Mutations in a minibinder designed against YjbI

The target is the bacterial group 2 truncated hemoglobin YjbI.

Target sequence: MQIQEPQKNTELPDNQTDLDAGGESLVFGEGDGSFQAAGGEAGLQDLVADFYRIMGERPDARRVHGMHSDAEEVSVDKLARFLSGWLGGPKRYREKYGKIHIPQAHRHLDIGVEERDAWLNCMKEAIDLQPYTPEFKTYLIAQLRVPAERSRTR

Starting minibinder: MSYKNVNLDDFKDVDDFIDFLDDLFDEFGINFNHKIYTELSSLSKEFVKEATEELIKSLKKGENPESAIKAFMKRISKAYKESQ

Predicted starting complex, target first:
């Protein structure tokens, strides 16, 4: 049985939205604001665990899922640690796995538009499961499109 | 230090600059996050090269690395906003 896709209603924000209500708002892209909005390390672990579970279930993700050589728990750890630093949190990937060069790491893989889109579909579904604000959900998937596109080899 | 012996003319695309800059920021303890990644990814290789050359020149002159990198990020962010 195919994983049921979320109802598509794509409204891109005109800009990044800041909520300045007495100093409790998070500023996405500044300091660790995006990292905190994602729920910190624990939230990223939950997001990425859901992401890989979904990738193993969706038929459109079969090729991109098959490109992973690591055990799934290692793939979850790697991506969660990468996202920590990428969102402005601690550089946990570098601590455990060393430096990463995203284009170099993907240059031997056959990643086309279909694989990019499958990756993003899985991530969109995983994001939708998280206790994130609607504003952050929209922001995060838009930001992740950039490295997903940059990973294409064809 | 990675910046002292780099030849930017060998870089083929913006991704090469992004990889170099990520390493450079890390050498000085400055976070290379999704915002600067997104902004760089949207700009021409030629502009990113010019901005990176200016950053490297500042570092080679012994300017404060945090200040030089912040000036670089401001230049990139300004160019990104103007391109939207």

All structures and outcomes here are computed, and none rests on a binding measurement.

1. Asp22→Gln, in the binder's first helix, leaves predicted affinity about the same. The aspartate forms salt bridges with target Lys91 and Arg94, whereas the neutral glutamine rests against target His101. Binder Asp26 picks up a bridge to Lys91, which may compensate. The starting design remains the incumbent, the best design so far.

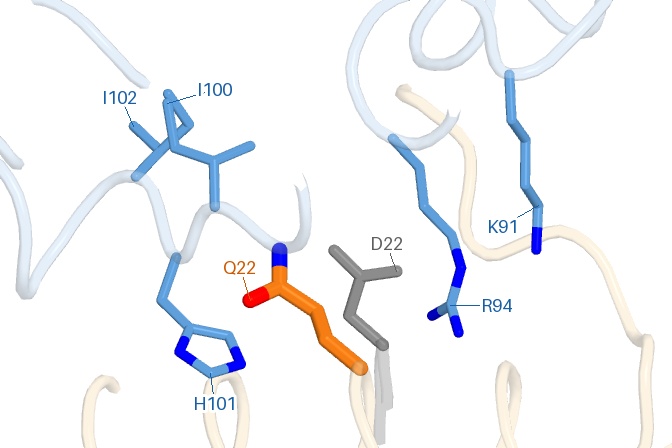
Asp22→Gln near target Lys91, Arg94 and His101, with the old side chain gray, the new one orange and target residues blue. Each close-up shows one of several predicted models, with close polar atoms joined by dashes; the text follows the consensus of the predictions, so the two can differ.

2. Phe32→Pro, in the loop between the first two helices, makes the modelled interface deteriorate sharply. Phenylalanine only grazes target Gly85 and Lys91, and proline only Lys91, yet the binder shifts on the target. Binder Asp22 loses its bridge to Lys91, and binder Asn31 its hydrogen bond to the target backbone at Gly88. Proline's constrained backbone may distort the loop, and the mutation is dropped.

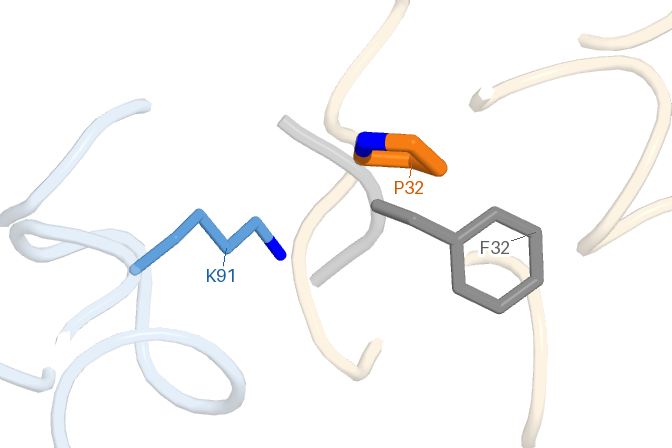
Phe32→Pro beside target Lys91.

3. Asp19→Leu, in the first helix, is predicted to boost binding greatly. Aspartate lies against target His101, while leucine touches both His101 and Lys99. A nonpolar side chain probably suits the histidine ring and lysine's hydrocarbon stem, and avoids the cost of partly burying a charge. Binder Phe32 also gains a backbone hydrogen bond to target Lys91, although binder His34 and Thr38 lose hydrogen bonds. This design becomes the incumbent.

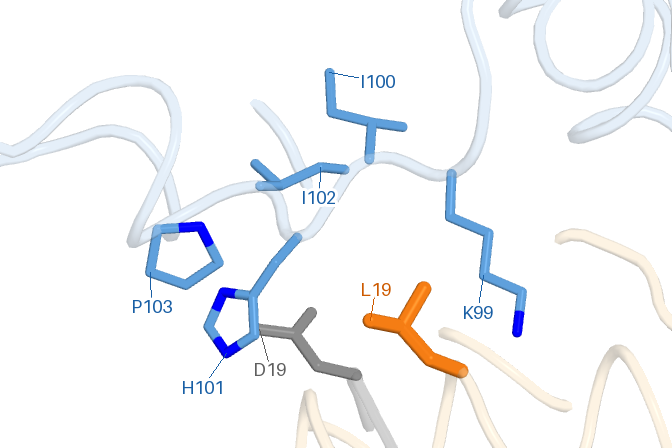
Asp19→Leu with target Lys99, His101 and their neighbours.

4. With Asp22→Ser, predicted affinity falls steeply. The bridges to target Lys91 and Arg94 vanish, and serine makes no lasting contact in their place. Binder His34 and Thr38 recover their hydrogen bonds, to no avail. Since glutamine was tolerated in the starting design, charge alone may not be the explanation: this position seems to need enough reach to engage the target. Asp22 stays.

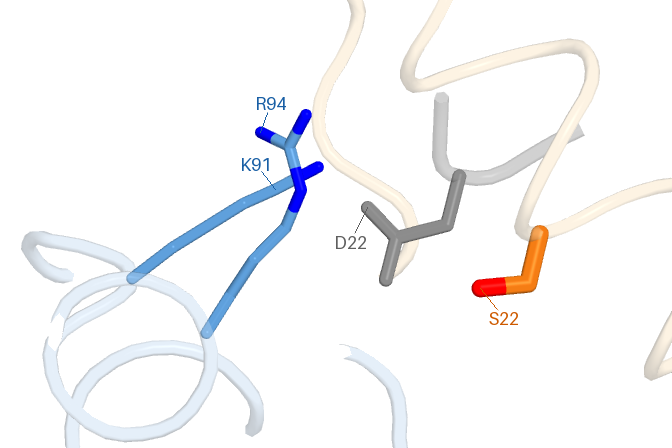
Asp22→Ser facing target Lys91 and Arg94.

5. Thr38→Ser, in the second helix, has no appreciable effect on predicted binding. Both side chains sit against target Val146, so threonine's extra methyl group appears dispensable. The incumbent is unchanged.

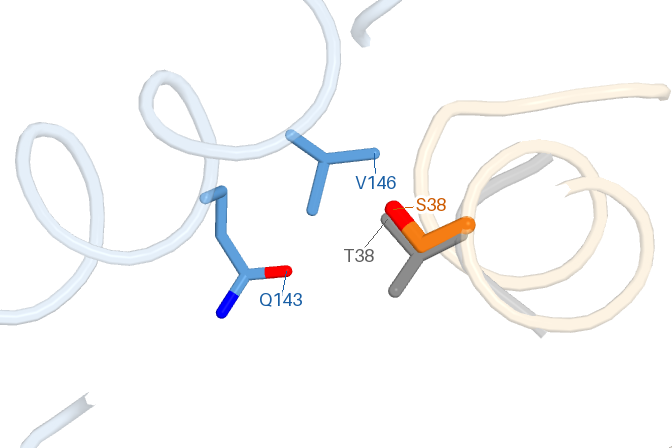
Thr38→Ser near target Gln143 and Val146.

6. Phe32→Leu makes the binder less likely to bind, by the model. The backbone hydrogen bond to target Lys91 disappears, and the binder's neighbouring Asn31 and Asn33 both lose contact with target Gly31. Leucine preserves hydrophobicity, so the size or flat shape of the ring may be what holds this loop in position. Phenylalanine is retained.

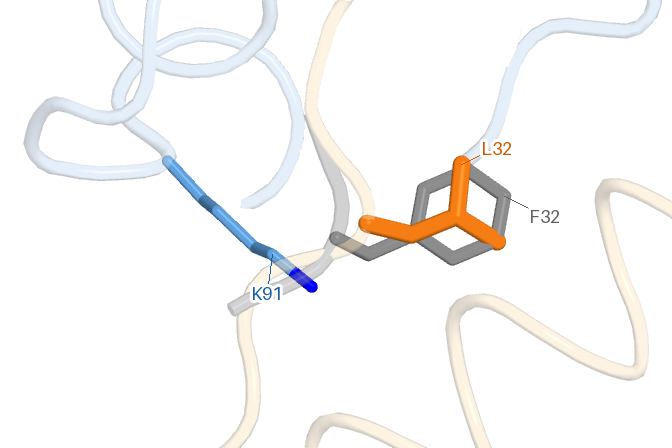
Phe32→Leu next to target Lys91.

7. Predicted affinity is much lower with Asp23→Trp, in the first helix. In the incumbent, this aspartate bridges target Arg94 and Lys99, while tryptophan finds no stable partner. A bulky, uncharged ring is apparently a poor substitute for a carboxylate between two positive side chains, and the mutation is discarded.

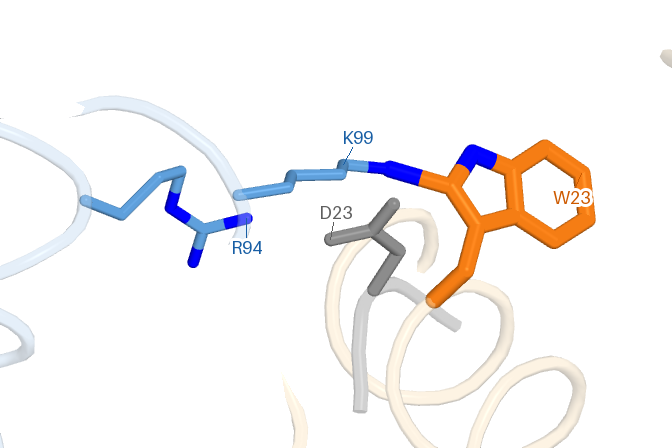
Asp23→Trp with target Arg94 and Lys99.

8. Ser41→Val, in the second helix, improves the modelled interface. Both residues lie against target Arg150, but valine offers more nonpolar surface, which plausibly fits the arginine's aliphatic stem better. The gain comes even though binder Tyr37 loses its hydrogen bond and packing with the same arginine. Val41 joins Leu19 in the incumbent.

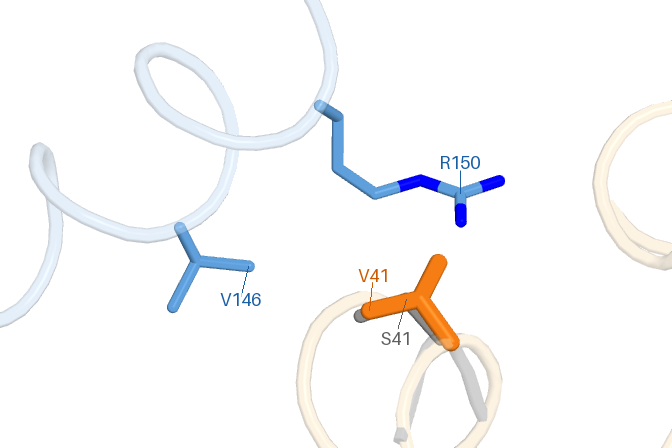
Ser41→Val beside target Val146 and Arg150.

9. Asp15→Glu, in the first helix, leaves predicted affinity essentially level. Glutamate keeps the salt bridge to target Arg150 and the contacts with His101 and Pro103, and adds a hydrogen bond to the backbone of Ile102. Binder Tyr37 meanwhile loses contact with target Trp86. The longer acid brings no net benefit and is not adopted.

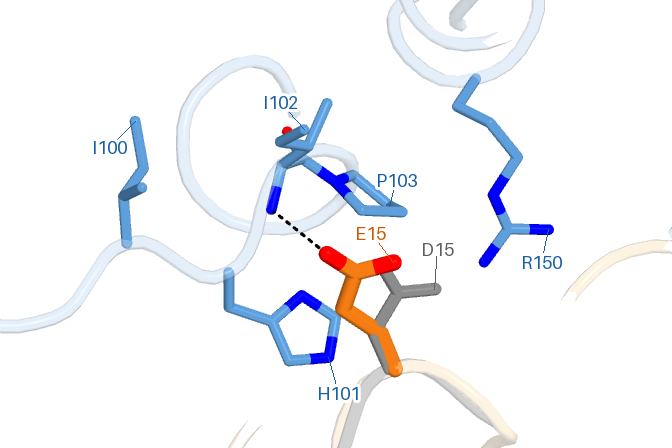
Asp15→Glu among target His101, Ile102, Pro103 and Arg150.

10. Predicted affinity rises with Asn31→Ile, in the loop between the first two helices. Asparagine touches target Gly31 and hydrogen-bonds to the backbone of target Gly88. Isoleucine gives up that bond and nestles against both glycines. Glycine leaves the backbone exposed, and covering it with a nonpolar group seems to be worth more here than the polar contact. Ile31 is carried forward.

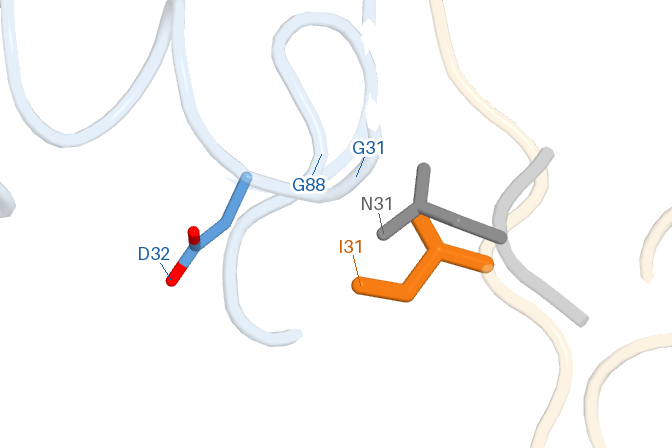
Asn31→Ile near target Gly31, Asp32 and Gly88.

11. Phe11→Leu, in the loop before the first helix, makes little difference to the modelled interface. Neither residue keeps contact with the target. Binder Leu19, whose contact with target Lys99 comes and goes between models, touches it again, but the incumbent stands.

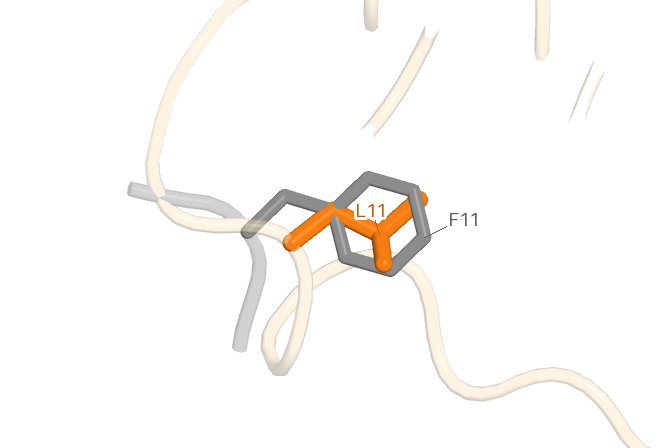
Phe11→Leu, with no target residue close enough to be drawn.

12. Phe32→Ala is predicted to diminish binding severely. Alanine merely brushes target Gly85 and Gly88, the backbone hydrogen bond to Lys91 is lost, and binder Tyr37 comes away from target Ile102 and Val146. Proline, leucine and alanine all fare worse than phenylalanine, which suggests that the ring supports the binder's local structure despite making little direct contact. Phe32 is kept.

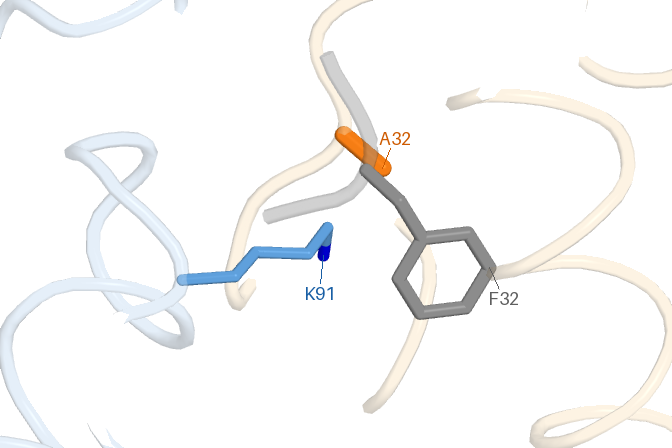
Phe32→Ala beside target Lys91.

13. With Leu19→Tyr, the modelled interface deteriorates. Leucine rests on target His101, whereas tyrosine rests on Lys99 instead. Binder Tyr37 regains its contacts with target Arg150 without rescuing the design. Taken with round 3, this suggests that the site prefers a medium-sized aliphatic group to either an acid or a large polar ring, and Leu19 remains.

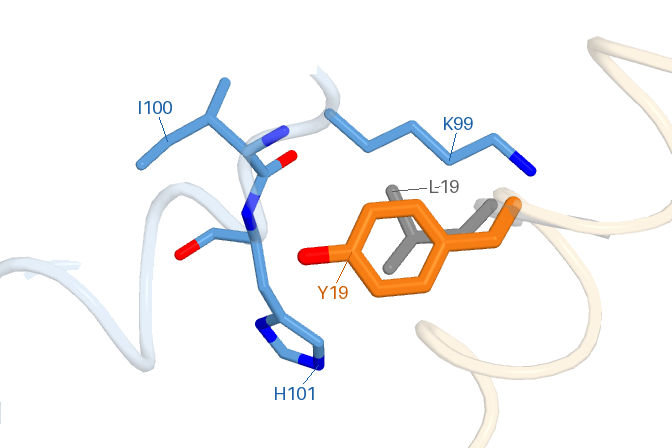
Leu19→Tyr with target Lys99, Ile100 and His101.

14. Ile31→Leu lowers predicted affinity. Leucine still touches target Gly31 but no longer Gly88. Because the two side chains are isomers, shape is the likely cause: isoleucine branches closer to the backbone, which may let it cover both glycines. The incumbent keeps Ile31.

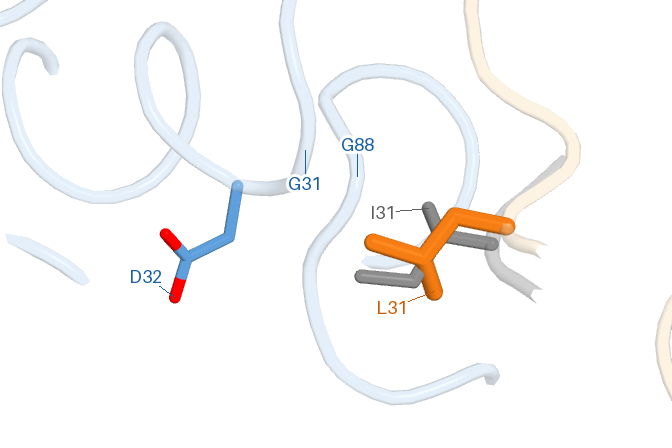
Ile31→Leu near target Gly31, Asp32 and Gly88.

15. His34→Asp, in the second helix, leaves the binder about as likely to bind, by the model. Histidine packs among target Ser34, Trp86, Leu87, Tyr139 and Gln143, hydrogen-bonding to Ser34 and, backbone to backbone, to Trp86. Aspartate keeps both bonds and much of the packing, and adds hydrogen bonds to Tyr139 and Gln143. These may be offset by the cost of burying a charge, or by binder Asp22 losing its bridge to target Arg94. Histidine stays.

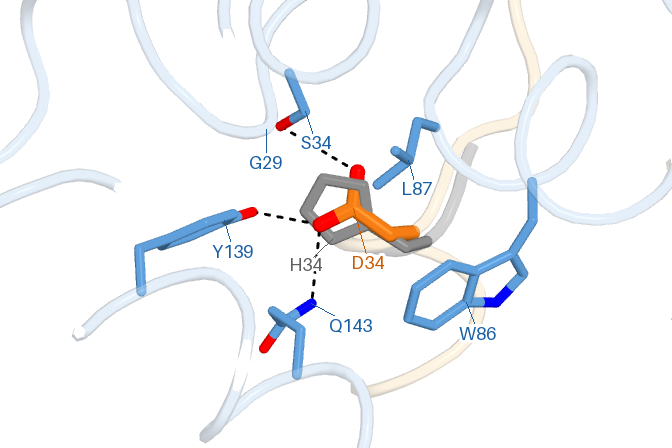
His34→Asp among target Ser34, Trp86, Leu87, Tyr139 and Gln143.

16. Predicted affinity holds steady with Asp15→Gly. Glycine gives up the bridge to target Arg150 and nearly all contact with His101 and Pro103, but it also removes a negative charge close to target Glu5. Lost attraction and relieved repulsion may roughly cancel. The mutation is not carried forward.

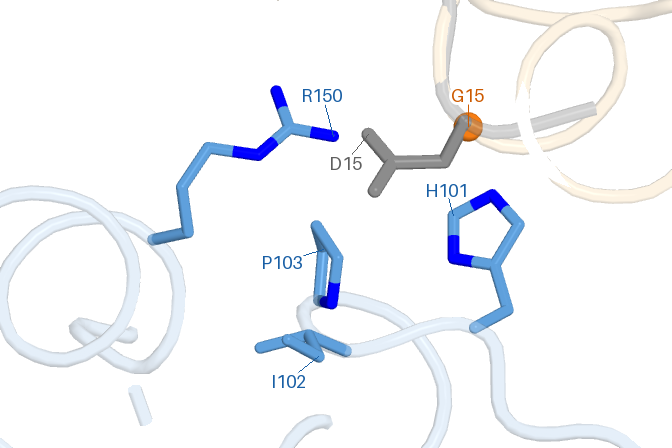
Asp15→Gly near target His101, Pro103 and Arg150.

17. Asp26→Glu, in the first helix, neither boosts nor diminishes predicted binding noticeably. Either acid forms a salt bridge with target Arg94, whose flexible side chain can presumably accommodate the extra length. Asp26 is retained.

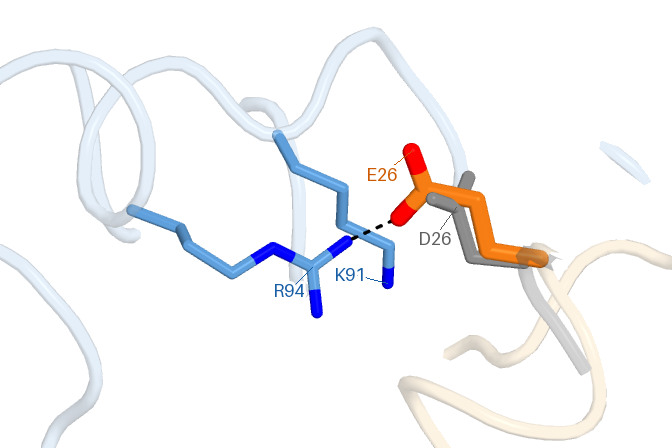
Asp26→Glu facing target Lys91 and Arg94.

18. Ser83→Gln, in the fourth helix, leaves the modelled interface about as good as before. Neither side chain engages the target consistently, so a swap between two polar residues has little to act on. The incumbent stays in place.

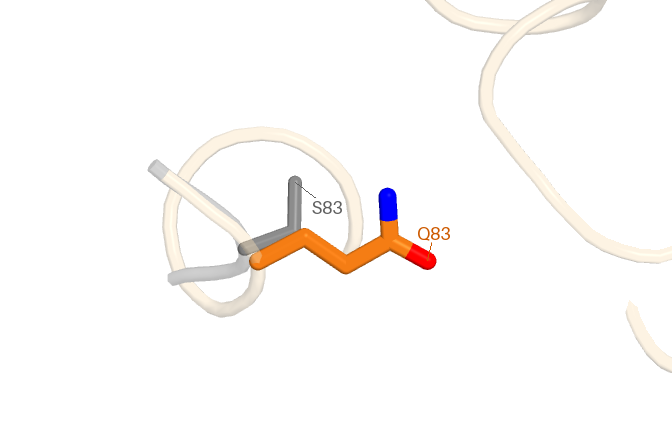
Ser83→Gln, with no target residue near enough to be shown.

19. Asp16→Gln, in the first helix, produces no clear change in predicted affinity and is not kept. Both residues only skim target His101. Binder Leu19 loses contact with that histidine, and binder Tyr37 with target Trp86, without evident penalty, so the His101 contact alone probably does not explain leucine's advantage.

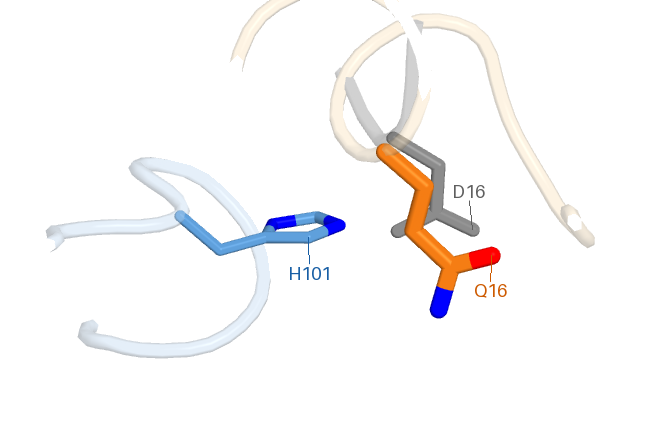
Asp16→Gln beside target His101.

The best design overall is the incumbent from round 10, carrying Asp19→Leu + Ser41→Val + Asn31→Ile. Its predicted affinity is far higher than that of the starting design, and its interface is modelled with confidence.

Final minibinder: MSYKNVNLDDFKDVDDFILFLDDLFDEFGIIFNHKIYTELVSLSKEFVKEATEELIKSLKKGENPESAIKAFMKRISKAYKESQ

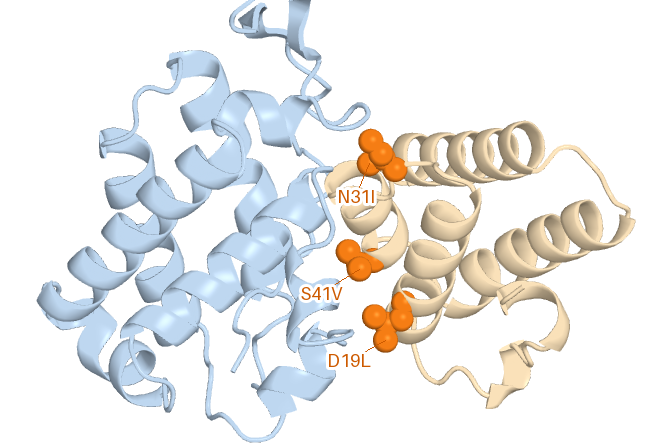
The whole final complex, with the target pale blue, the binder pale orange and the side chains that differ from the start as orange spheres.

Against YjbI, the predictions favor nonpolar side chains of moderate size at three binder positions: leucine at 19, beside target Lys99 and His101; isoleucine at 31, across target Gly31 and Gly88; and valine at 41, against target Arg150. They also favor acids at binder positions 22 and 23, facing the positive patch of target Lys91, Arg94 and Lys99, although glutamine at 22 is tolerated in the starting design. Either acid serves at 26, and the loop is best with phenylalanine at 32.

In the second helix, binder position 34 accepts histidine or aspartate, both hydrogen-bonding within the site around target Ser34, Trp86 and Tyr139. Binder Tyr37 packs against target Pro6, Trp86, Ile102 and Val146, but its importance is untested. Binder positions 11, 15, 16, 38 and 83 tolerate the substitutions tried. The predictions argue against serine at 22, tryptophan at 23, aspartate or tyrosine at 19, leucine in place of isoleucine at 31, and proline, leucine or alanine at 32.